Researcher: The target is an archaeal DUF86 domain-containing protein: MAKGEKDKMIDADYLKGRIKEVRESIKELNKFVSKPFDMLTPYEKYAIRYQIIILAEALGSLCLHVAIEEFGYEANSYAECFKYMEEKGLLNTKELIKIVRLRNLLVHRYWIIDDLKIYEAIKEDFESVEELLKNIEERYGIR

The starting binder is a nanobody, numbered sequentially along its chain: EVQLVESGGGVVQPGGSLRLSCVASRISIRYRNIAWYRQTPGNQRDWLATINRDGDLVYADSVKGRFTVSRDNAKNTVYLQMNSLRPEDTALYYCRDGSDRYWGQGTLVTVSS

The two are predicted to dock like this:
């Protein structure tokens, strides 16, 4: 694709804000899963659900911004956007798609919410998410 | 496999203090979830506290304010500082990596009047 006709419309402050939201959500989720599931209060289970939605929205918004503004790609879903970004070498999609699937279950309310399965899914580390954030920070000079 | 070894147990009077150590080998504890548990005879192991991969500390209500977890990355060790000890704190104490499926030998703490 010809480079000379493309202007970058990347908003570094926007990306910085989304990156901060992602990291803060991960920190809260890591804190909640630091105790056994049977020790979680109902309020903490609700907080986990909320943080998953925030995390998925921040990740999705970050990836959609980069995909359209840098590459001109209009994805139809967060999962589609993550796969596109993987093809560009910016991330590994496996855990990101899991996060979006969890968010879709929470948002669409047609399904019975199983907080234990949510807990078990987020107990895994978020290394691929942090790798994406670092790649974005390096690519766009964000400190 | 990861091996965590507990030590520092002993006999103390009520109101006393004791510091337990959890020394890791073959892996760094820096970015790991390390949790402390205790067990009395005939009972399940009770979770007490965790220092998570981000360095955040989470405590069970039964020990909050009396027990403190810390991590020394240079010594590859997690500590459990136990203050204001009570006879009901008498137990075998364990540390465990969150990904580990095995329990170590533990270290015995006896609080006797």
């Amino acid at each position: 694709m010809a480079k000379g006709e493309k202007d970058k419309m990347i908003d570094a402050d926007y990306l910085k804000g989304r990156i901060k939201e992602v990291r803060e959500s991960i920190k809260e989720l890591n804190k909640f899963v630091s105790k056994p599931f049977d020790m979680l209060t109902p309020y903490e289970k609700y907080a986990i659900r909320y943080q998953i939605i925030i995390l998925a929205e921040a990740l999705g918004s970050l990836c959609l911004h980069v995909a359209i503004e840098e590459f001109g790609y209009e994805a139809n879903s967060y999962a589609e956007c993550f796969k596109y970004m993987e093809e560009k070498g910016l991330l590994n999609t496996k855990e990101l798609i899991k996060i979006v699937r969890l968010r879709n279950l929470l948002v669409h309310r047609y399904w019975i919410i199983d907080d234990l399965k949510i807990y078990e899914a987020i107990k895994e580390d978020f290394e691929s998410v942090e790798e994406l954030l670092k790649n974005i920070e390096e690519r766009y000079g964000i400190r | 496999e990861v091996q965590l070894v507990e030590s520092g147990g002993g006999v103390v009077q009520p109101g006393g203090s004791l510091r337990l150590s959890c020394v890791a080998s073959r892996i760094s504890i820096r970015y790991r979830n390390i949790a402390w548990y205790r067990q009395t005879p005939g009972n399940q192991r009770d979770w007490l506290a965790t220092i998570n991969r981000d360095g955040d500390l989470v405590y069970a209500d039964s020990v909050k304010g009396r027990f403190t977890v810390s991590r020394d990355n240079a010594k590859n060790t997690v500590y459990l500082q136990m203050n204001s000890l009570r006879p009901e704190d008498t137990a075998l104490y364990y540390c465990r990596d969150g990904s580990d499926r095995y329990w170590g030998q533990g270290t015995l703490v006896t609080v006797s009047s």

Where does it sit?

Modeller: All structures and binding outcomes here are computed predictions, not assay results. The site spans helices and adjoining loops. In the binder's CDR2, Thr50 hydrogen-bonds to the backbone of target Ser34, Asn52 to Ser34 and the backbone of target Asn30, and Asp54 to Asn30. Binder Arg53 rests against target Asp125, binder Asp56 forms a salt bridge with target Lys27, and binder Val58 meets target Ser34 and Lys35. Framework Trp47 lies against target Lys35 and Pro36.

Researcher: With that design as the current lead, would the binder replacement Arg53Ser tighten or loosen the grip?

Modeller: Loosen it greatly, the predictions say. Serine lacks the reach and positive charge that may suit arginine to target Asp125. This candidate cannot be placed reliably, so its contacts are unknown.

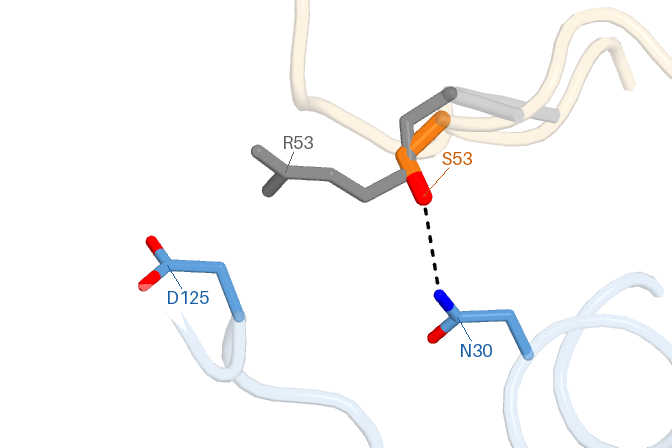
Arg53Ser near target Asn30 and Asp125, with the old side chain gray, the new one orange and target residues blue. These views use one predicted model apiece and draw its polar contacts as dashes; the text follows the consensus of the predictions, so the two can differ.

Researcher: How would you classify the effect of Arg53Asn with Asp56Leu on binding?

Modeller: A large predicted decrease, with no dependable docking. The binder gives up charges facing target Asp125 and Lys27, and either loss could be responsible.

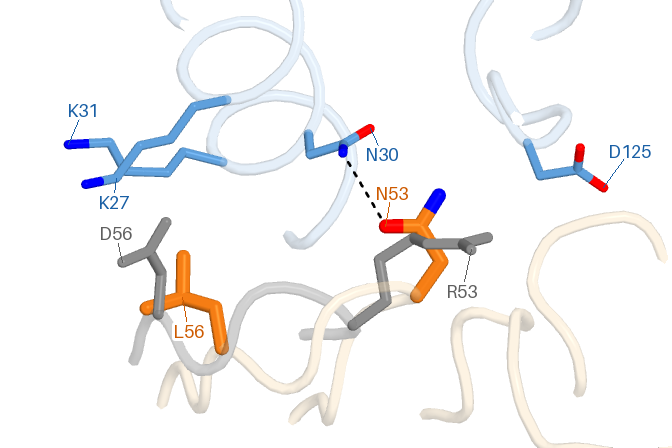
Arg53Asn and Asp56Leu near target Lys27, Asn30, Lys31 and Asp125.

Researcher: After Thr50Arg and Arg53Thr, how does the binder compare with the current lead?

Modeller: It is predicted to bind far worse. Its placement is uncertain, but arginine may crowd target Ser34, while threonine may fall short of target Asp125.

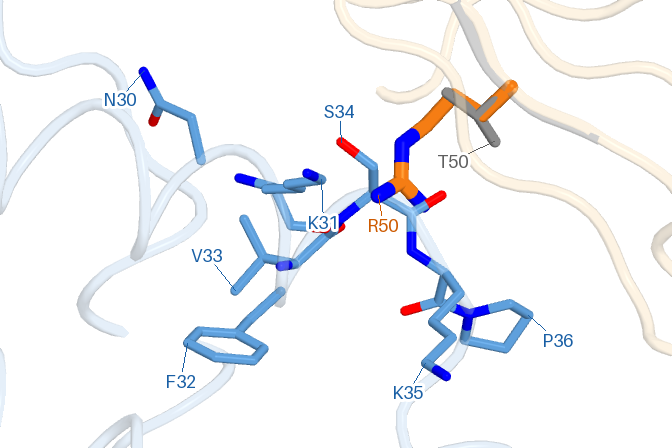
Thr50Arg, laid onto the earlier design's pose, beside target Asn30 through Pro36.

Researcher: Would Arg53His make the binder better?

Modeller: Probably not; predicted binding is far worse, with no trustworthy arrangement. Histidine is shorter and mostly neutral, so it likely substitutes poorly beside target Asp125.

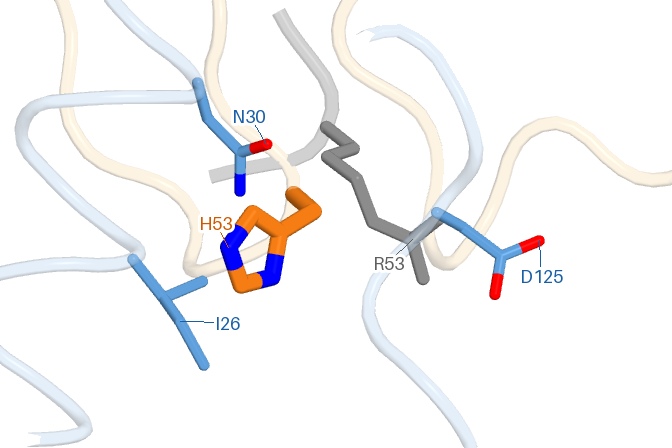
Arg53His near target Ile26, Asn30 and Asp125.

Researcher: Would Asn52Gly tighten or loosen the grip?

Modeller: Loosen it sharply, in a prediction that leaves the complex unsettled. Glycine has no side chain to bond with target Asn30 and Ser34, and may also make the loop floppier.

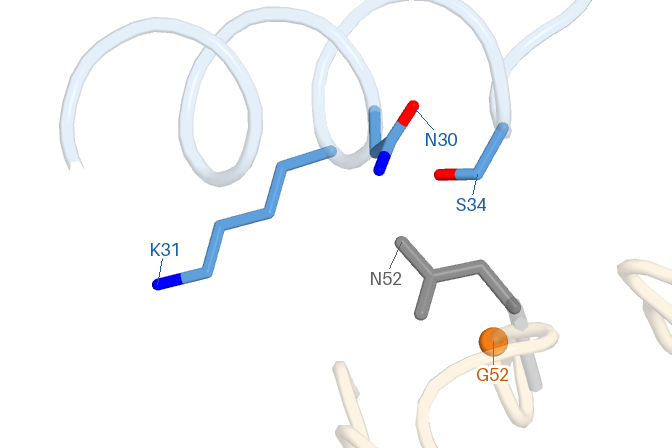
Asn52Gly near target Asn30, Lys31 and Ser34.

Researcher: Is binding increased, decreased or unchanged by Asn52Val with Arg53Tyr?

Modeller: Greatly decreased, as modelled, and the new contacts are unclear. Valine cannot reproduce asparagine's hydrogen bonds, and tyrosine brings no positive charge to target Asp125. Their effects cannot be separated.

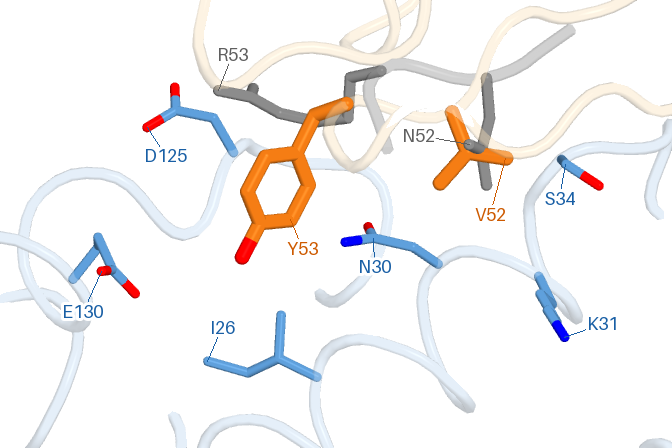
Asn52Val and Arg53Tyr amid target residues including Asn30, Ser34 and Asp125.

Researcher: How does Thr50Val compare with the current lead?

Modeller: It is expected to bind far worse, without a reliable placement. Valine keeps threonine's size but lacks its hydroxyl, which suggests the hydrogen bond to the backbone of target Ser34 matters.

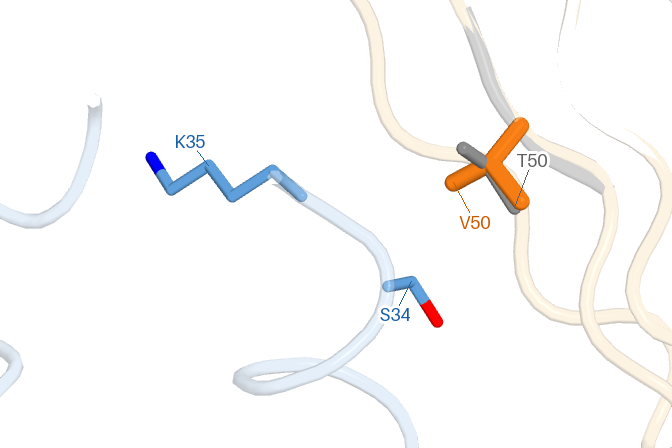
Thr50Val, superimposed on the earlier design's pose, near target Ser34 and Lys35.

Researcher: Would Asp54Asn with Asp56Pro improve the binder?

Modeller: Probably not; computed binding is far worse and the geometry doubtful. Asparagine could still bond to target Asn30, but proline cannot form a salt bridge with target Lys27 and may distort the loop. Either replacement could contribute.

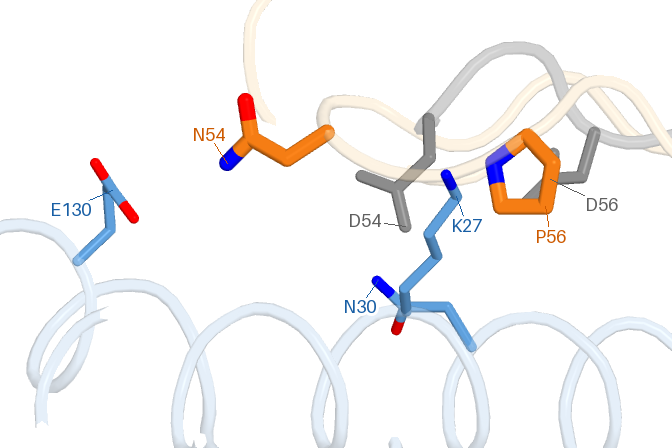
Asp54Asn and Asp56Pro near target Lys27, Asn30 and Glu130.

Researcher: Would Asp56Glu tighten or loosen the hold?

Modeller: Loosen it greatly, by prediction, with no credible docking to inspect. The charge that pairs with target Lys27 remains, so the extra length may be the difficulty.

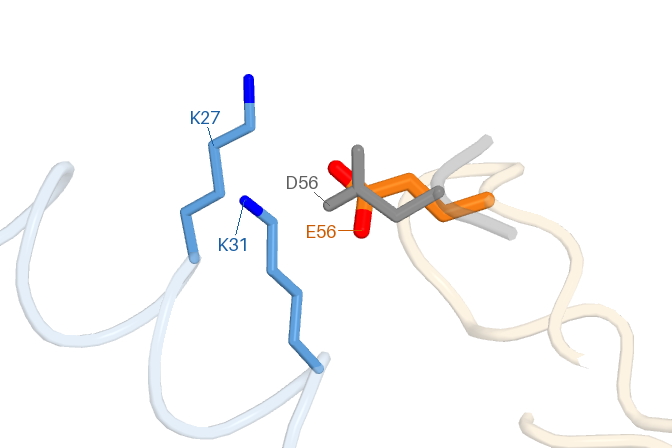
Asp56Glu near target Lys27 and Lys31.

Researcher: How would you classify binding after Thr50Leu with Asn52Gln?

Modeller: Predicted to be much decreased, with the orientation unresolved. Leucine removes the hydroxyl facing target Ser34, and glutamine may overshoot asparagine's partners, target Asn30 and Ser34.

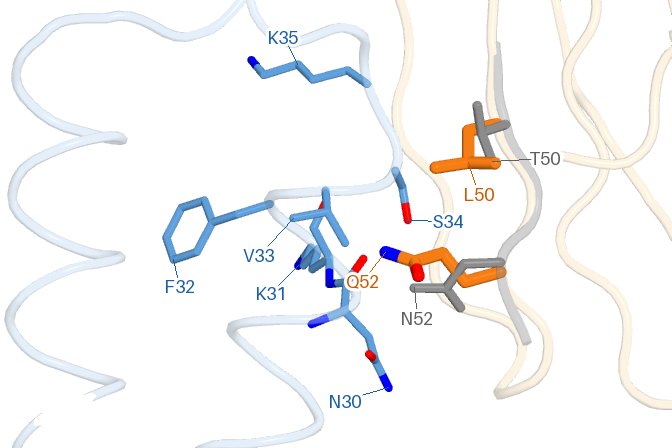
Thr50Leu and Asn52Gln, laid onto the earlier design's pose, beside target Asn30 through Lys35.

Researcher: Following Asp54His and Val58Ile, how does the candidate compare?

Modeller: Its modelled binding is far below the current lead's, and its position is uncertain. Histidine may disturb the hydrogen bond to target Asn30, or isoleucine may crowd target Ser34 and Lys35.

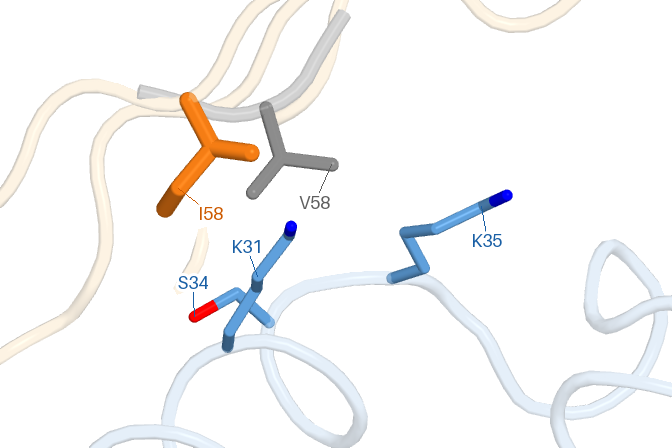
Val58Ile near target Lys31, Ser34 and Lys35.

Researcher: Would Asp54Leu make it better?

Modeller: Probably not; it looks far worse in the prediction. Leucine settles against target Lys27 and Asn30, but the hydrogen bond to Asn30 disappears. Nonpolar contact seems a poor exchange on this polar patch. The starting design remains the current lead.

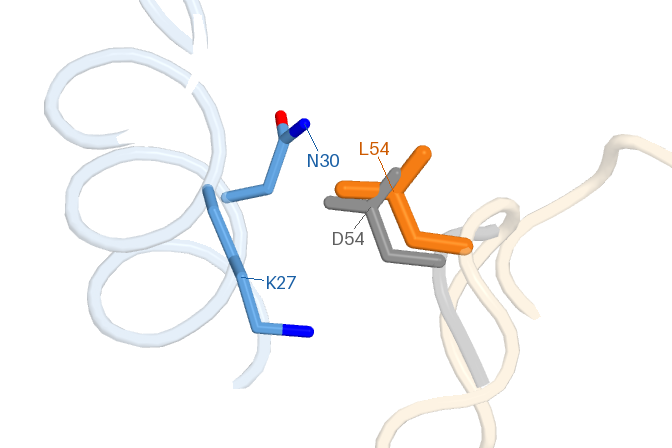
Asp54Leu near target Lys27 and Asn30.

Researcher: Would Gly98Asp with Ser99Gln, in CDR3, tighten or loosen the grip?

Modeller: Tighten it, the predictions say. Neither original residue touches the target consistently. Binder Asp98 now lies against target Lys123 and forms a salt bridge with it, while binder Gln99 finds no lasting partner. The charge pairing is a plausible cause, though neither replacement is tested alone. Both carry forward into the current lead.

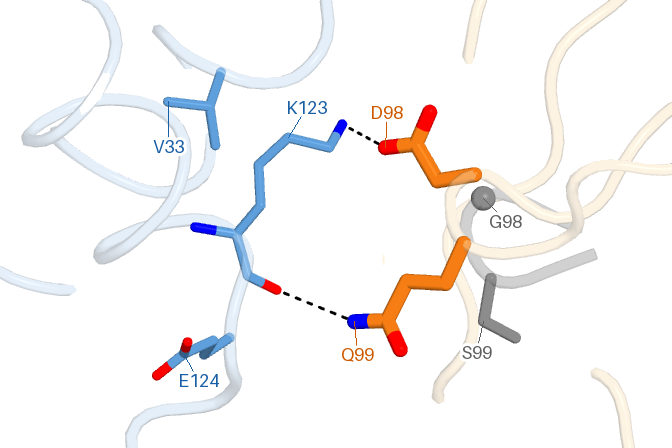
Gly98Asp and Ser99Gln near target Val33, Lys123 and Glu124.

Researcher: On this background, is binding increased, decreased or unchanged by Asp56Glu?

Modeller: Decreased, as computed. Glutamate keeps the salt bridge to target Lys27 and also leans against that residue, so the contacts do not explain the drop.

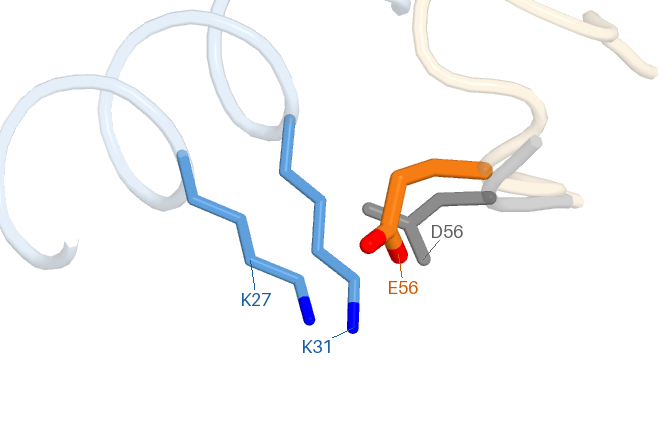
Asp56Glu beside target Lys27 and Lys31.

Researcher: How does Val58Ala with Gln99Thr compare with the current lead?

Modeller: It is predicted to bind far worse. Where valine meets target Ser34 and Lys35, alanine only grazes Ser34. Binder position 99 has no persistent contact either way. Lost packing is a reasonable inference, but this pair does not isolate it.

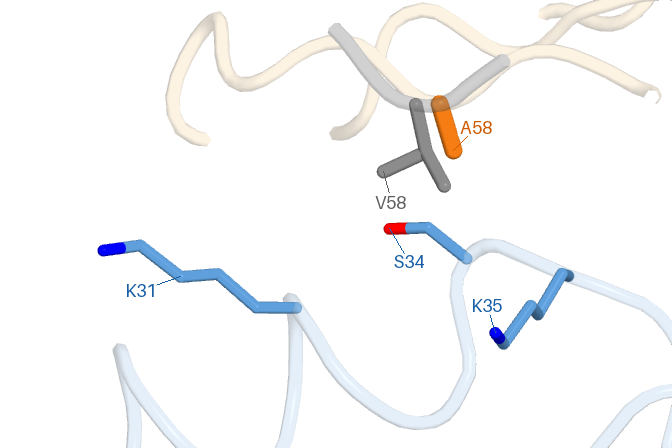
Val58Ala near target Lys31, Ser34 and Lys35.

Researcher: Would Asp54Glu improve the binder?

Modeller: Probably not; expected binding is far worse. Aspartate's hydrogen bond to target Asn30 gives way to a glancing touch. Since the charge is unchanged, reach and geometry appear to matter here.

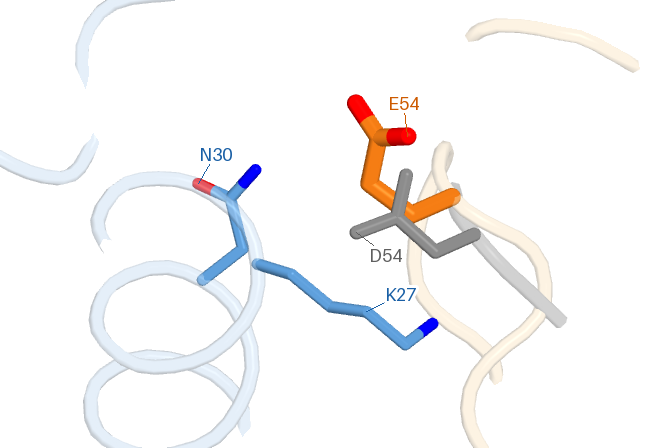
Asp54Glu near target Lys27 and Asn30.

Researcher: Would Thr50Val tighten or loosen the current lead's grip?

Modeller: Loosen it, as modelled. Valine still rests on target Ser34 but loses the hydrogen bond to its backbone. Binder Val58 gains contact with target Lys31, apparently too little to compensate.

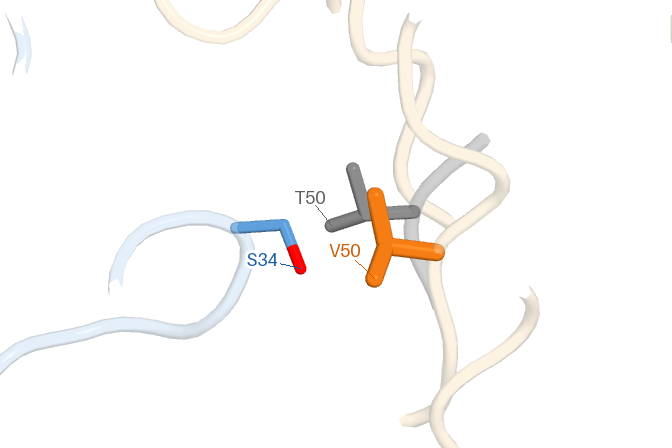
Thr50Val beside target Ser34.

Researcher: How would you classify the effect of Asn33Phe, in CDR1?

Modeller: Predicted binding is increased. Asparagine has no regular partner, whereas phenylalanine nestles against target Asn30, Val33, Ser34 and Lys123. The ring plausibly covers the valine and the nonpolar parts of its neighbours. Binder Arg53 also gains packing and hydrogen bonding with target Asn30 and bonds to the backbone of target Ile122, while binder Val58 loses contact with target Lys35. Some of the benefit may therefore be indirect. This replacement is kept.

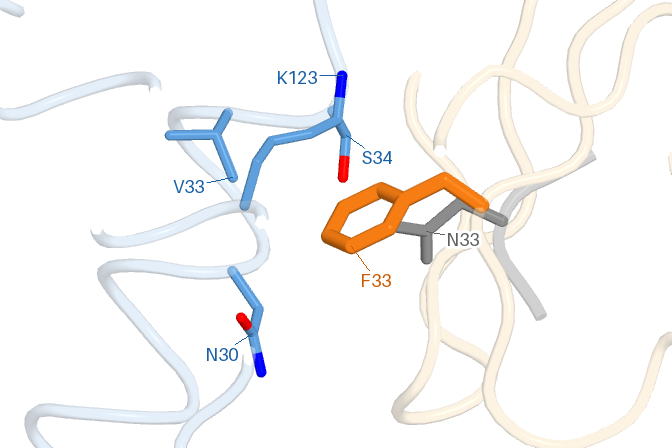
Binder Asn33Phe near target Asn30, Val33, Ser34 and Lys123.

Researcher: Which design is best overall?

Modeller: The one carrying Asn33Phe, Gly98Asp and Ser99Gln. It is predicted to bind better than the start, with moderate confidence in its interface: EVQLVESGGGVVQPGGSLRLSCVASRISIRYRFIAWYRQTPGNQRDWLATINRDGDLVYADSVKGRFTVSRDNAKNTVYLQMNSLRPEDTALYYCRDDQDRYWGQGTLVTVSS

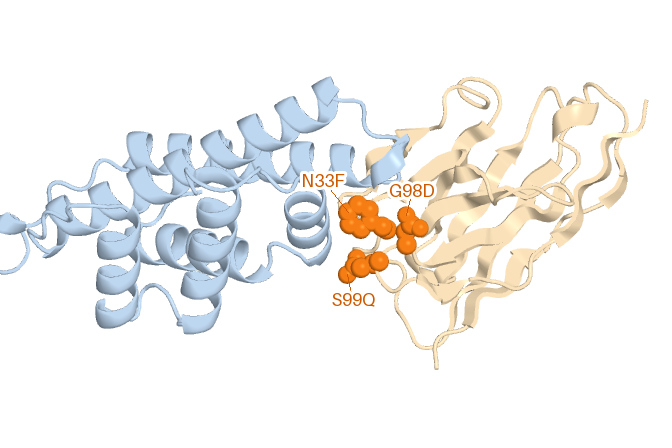
The whole final complex, with the target pale blue, the binder pale orange, and Asn33Phe, Gly98Asp and Ser99Gln as orange spheres.

Researcher: What does this target want from a binder?

Modeller: The predictions favor short, precisely placed polar side chains in CDR2: binder Thr50 and Asn52 hydrogen-bonding to target Ser34, binder Asp54 bonding to target Asn30, and binder Asp56 pairing with target Lys27. At binder position 53 they favor long, positive arginine, which in the final design touches target Asp125 and bonds to target Asn30 and the backbone of Ile122, Lys123 and Glu124.

Around that core they favor nonpolar packing, with an aromatic ring at binder position 33 over target Val33, and binder Val58 against target Ser34. Binder Trp47 meets target Lys35, Pro36 and Met39, though it is never varied. An acid at binder position 98 seems to suit target Lys123, but the evidence for positions 58 and 98 comes only from paired replacements.

The predictions disfavor shortening binder Arg53, stripping the hydrogen-bonding groups from binder positions 50, 52 or 54, and lengthening either of the aspartates at 54 and 56. They favor keeping CDR2 intact while adding contacts from CDR1 and CDR3.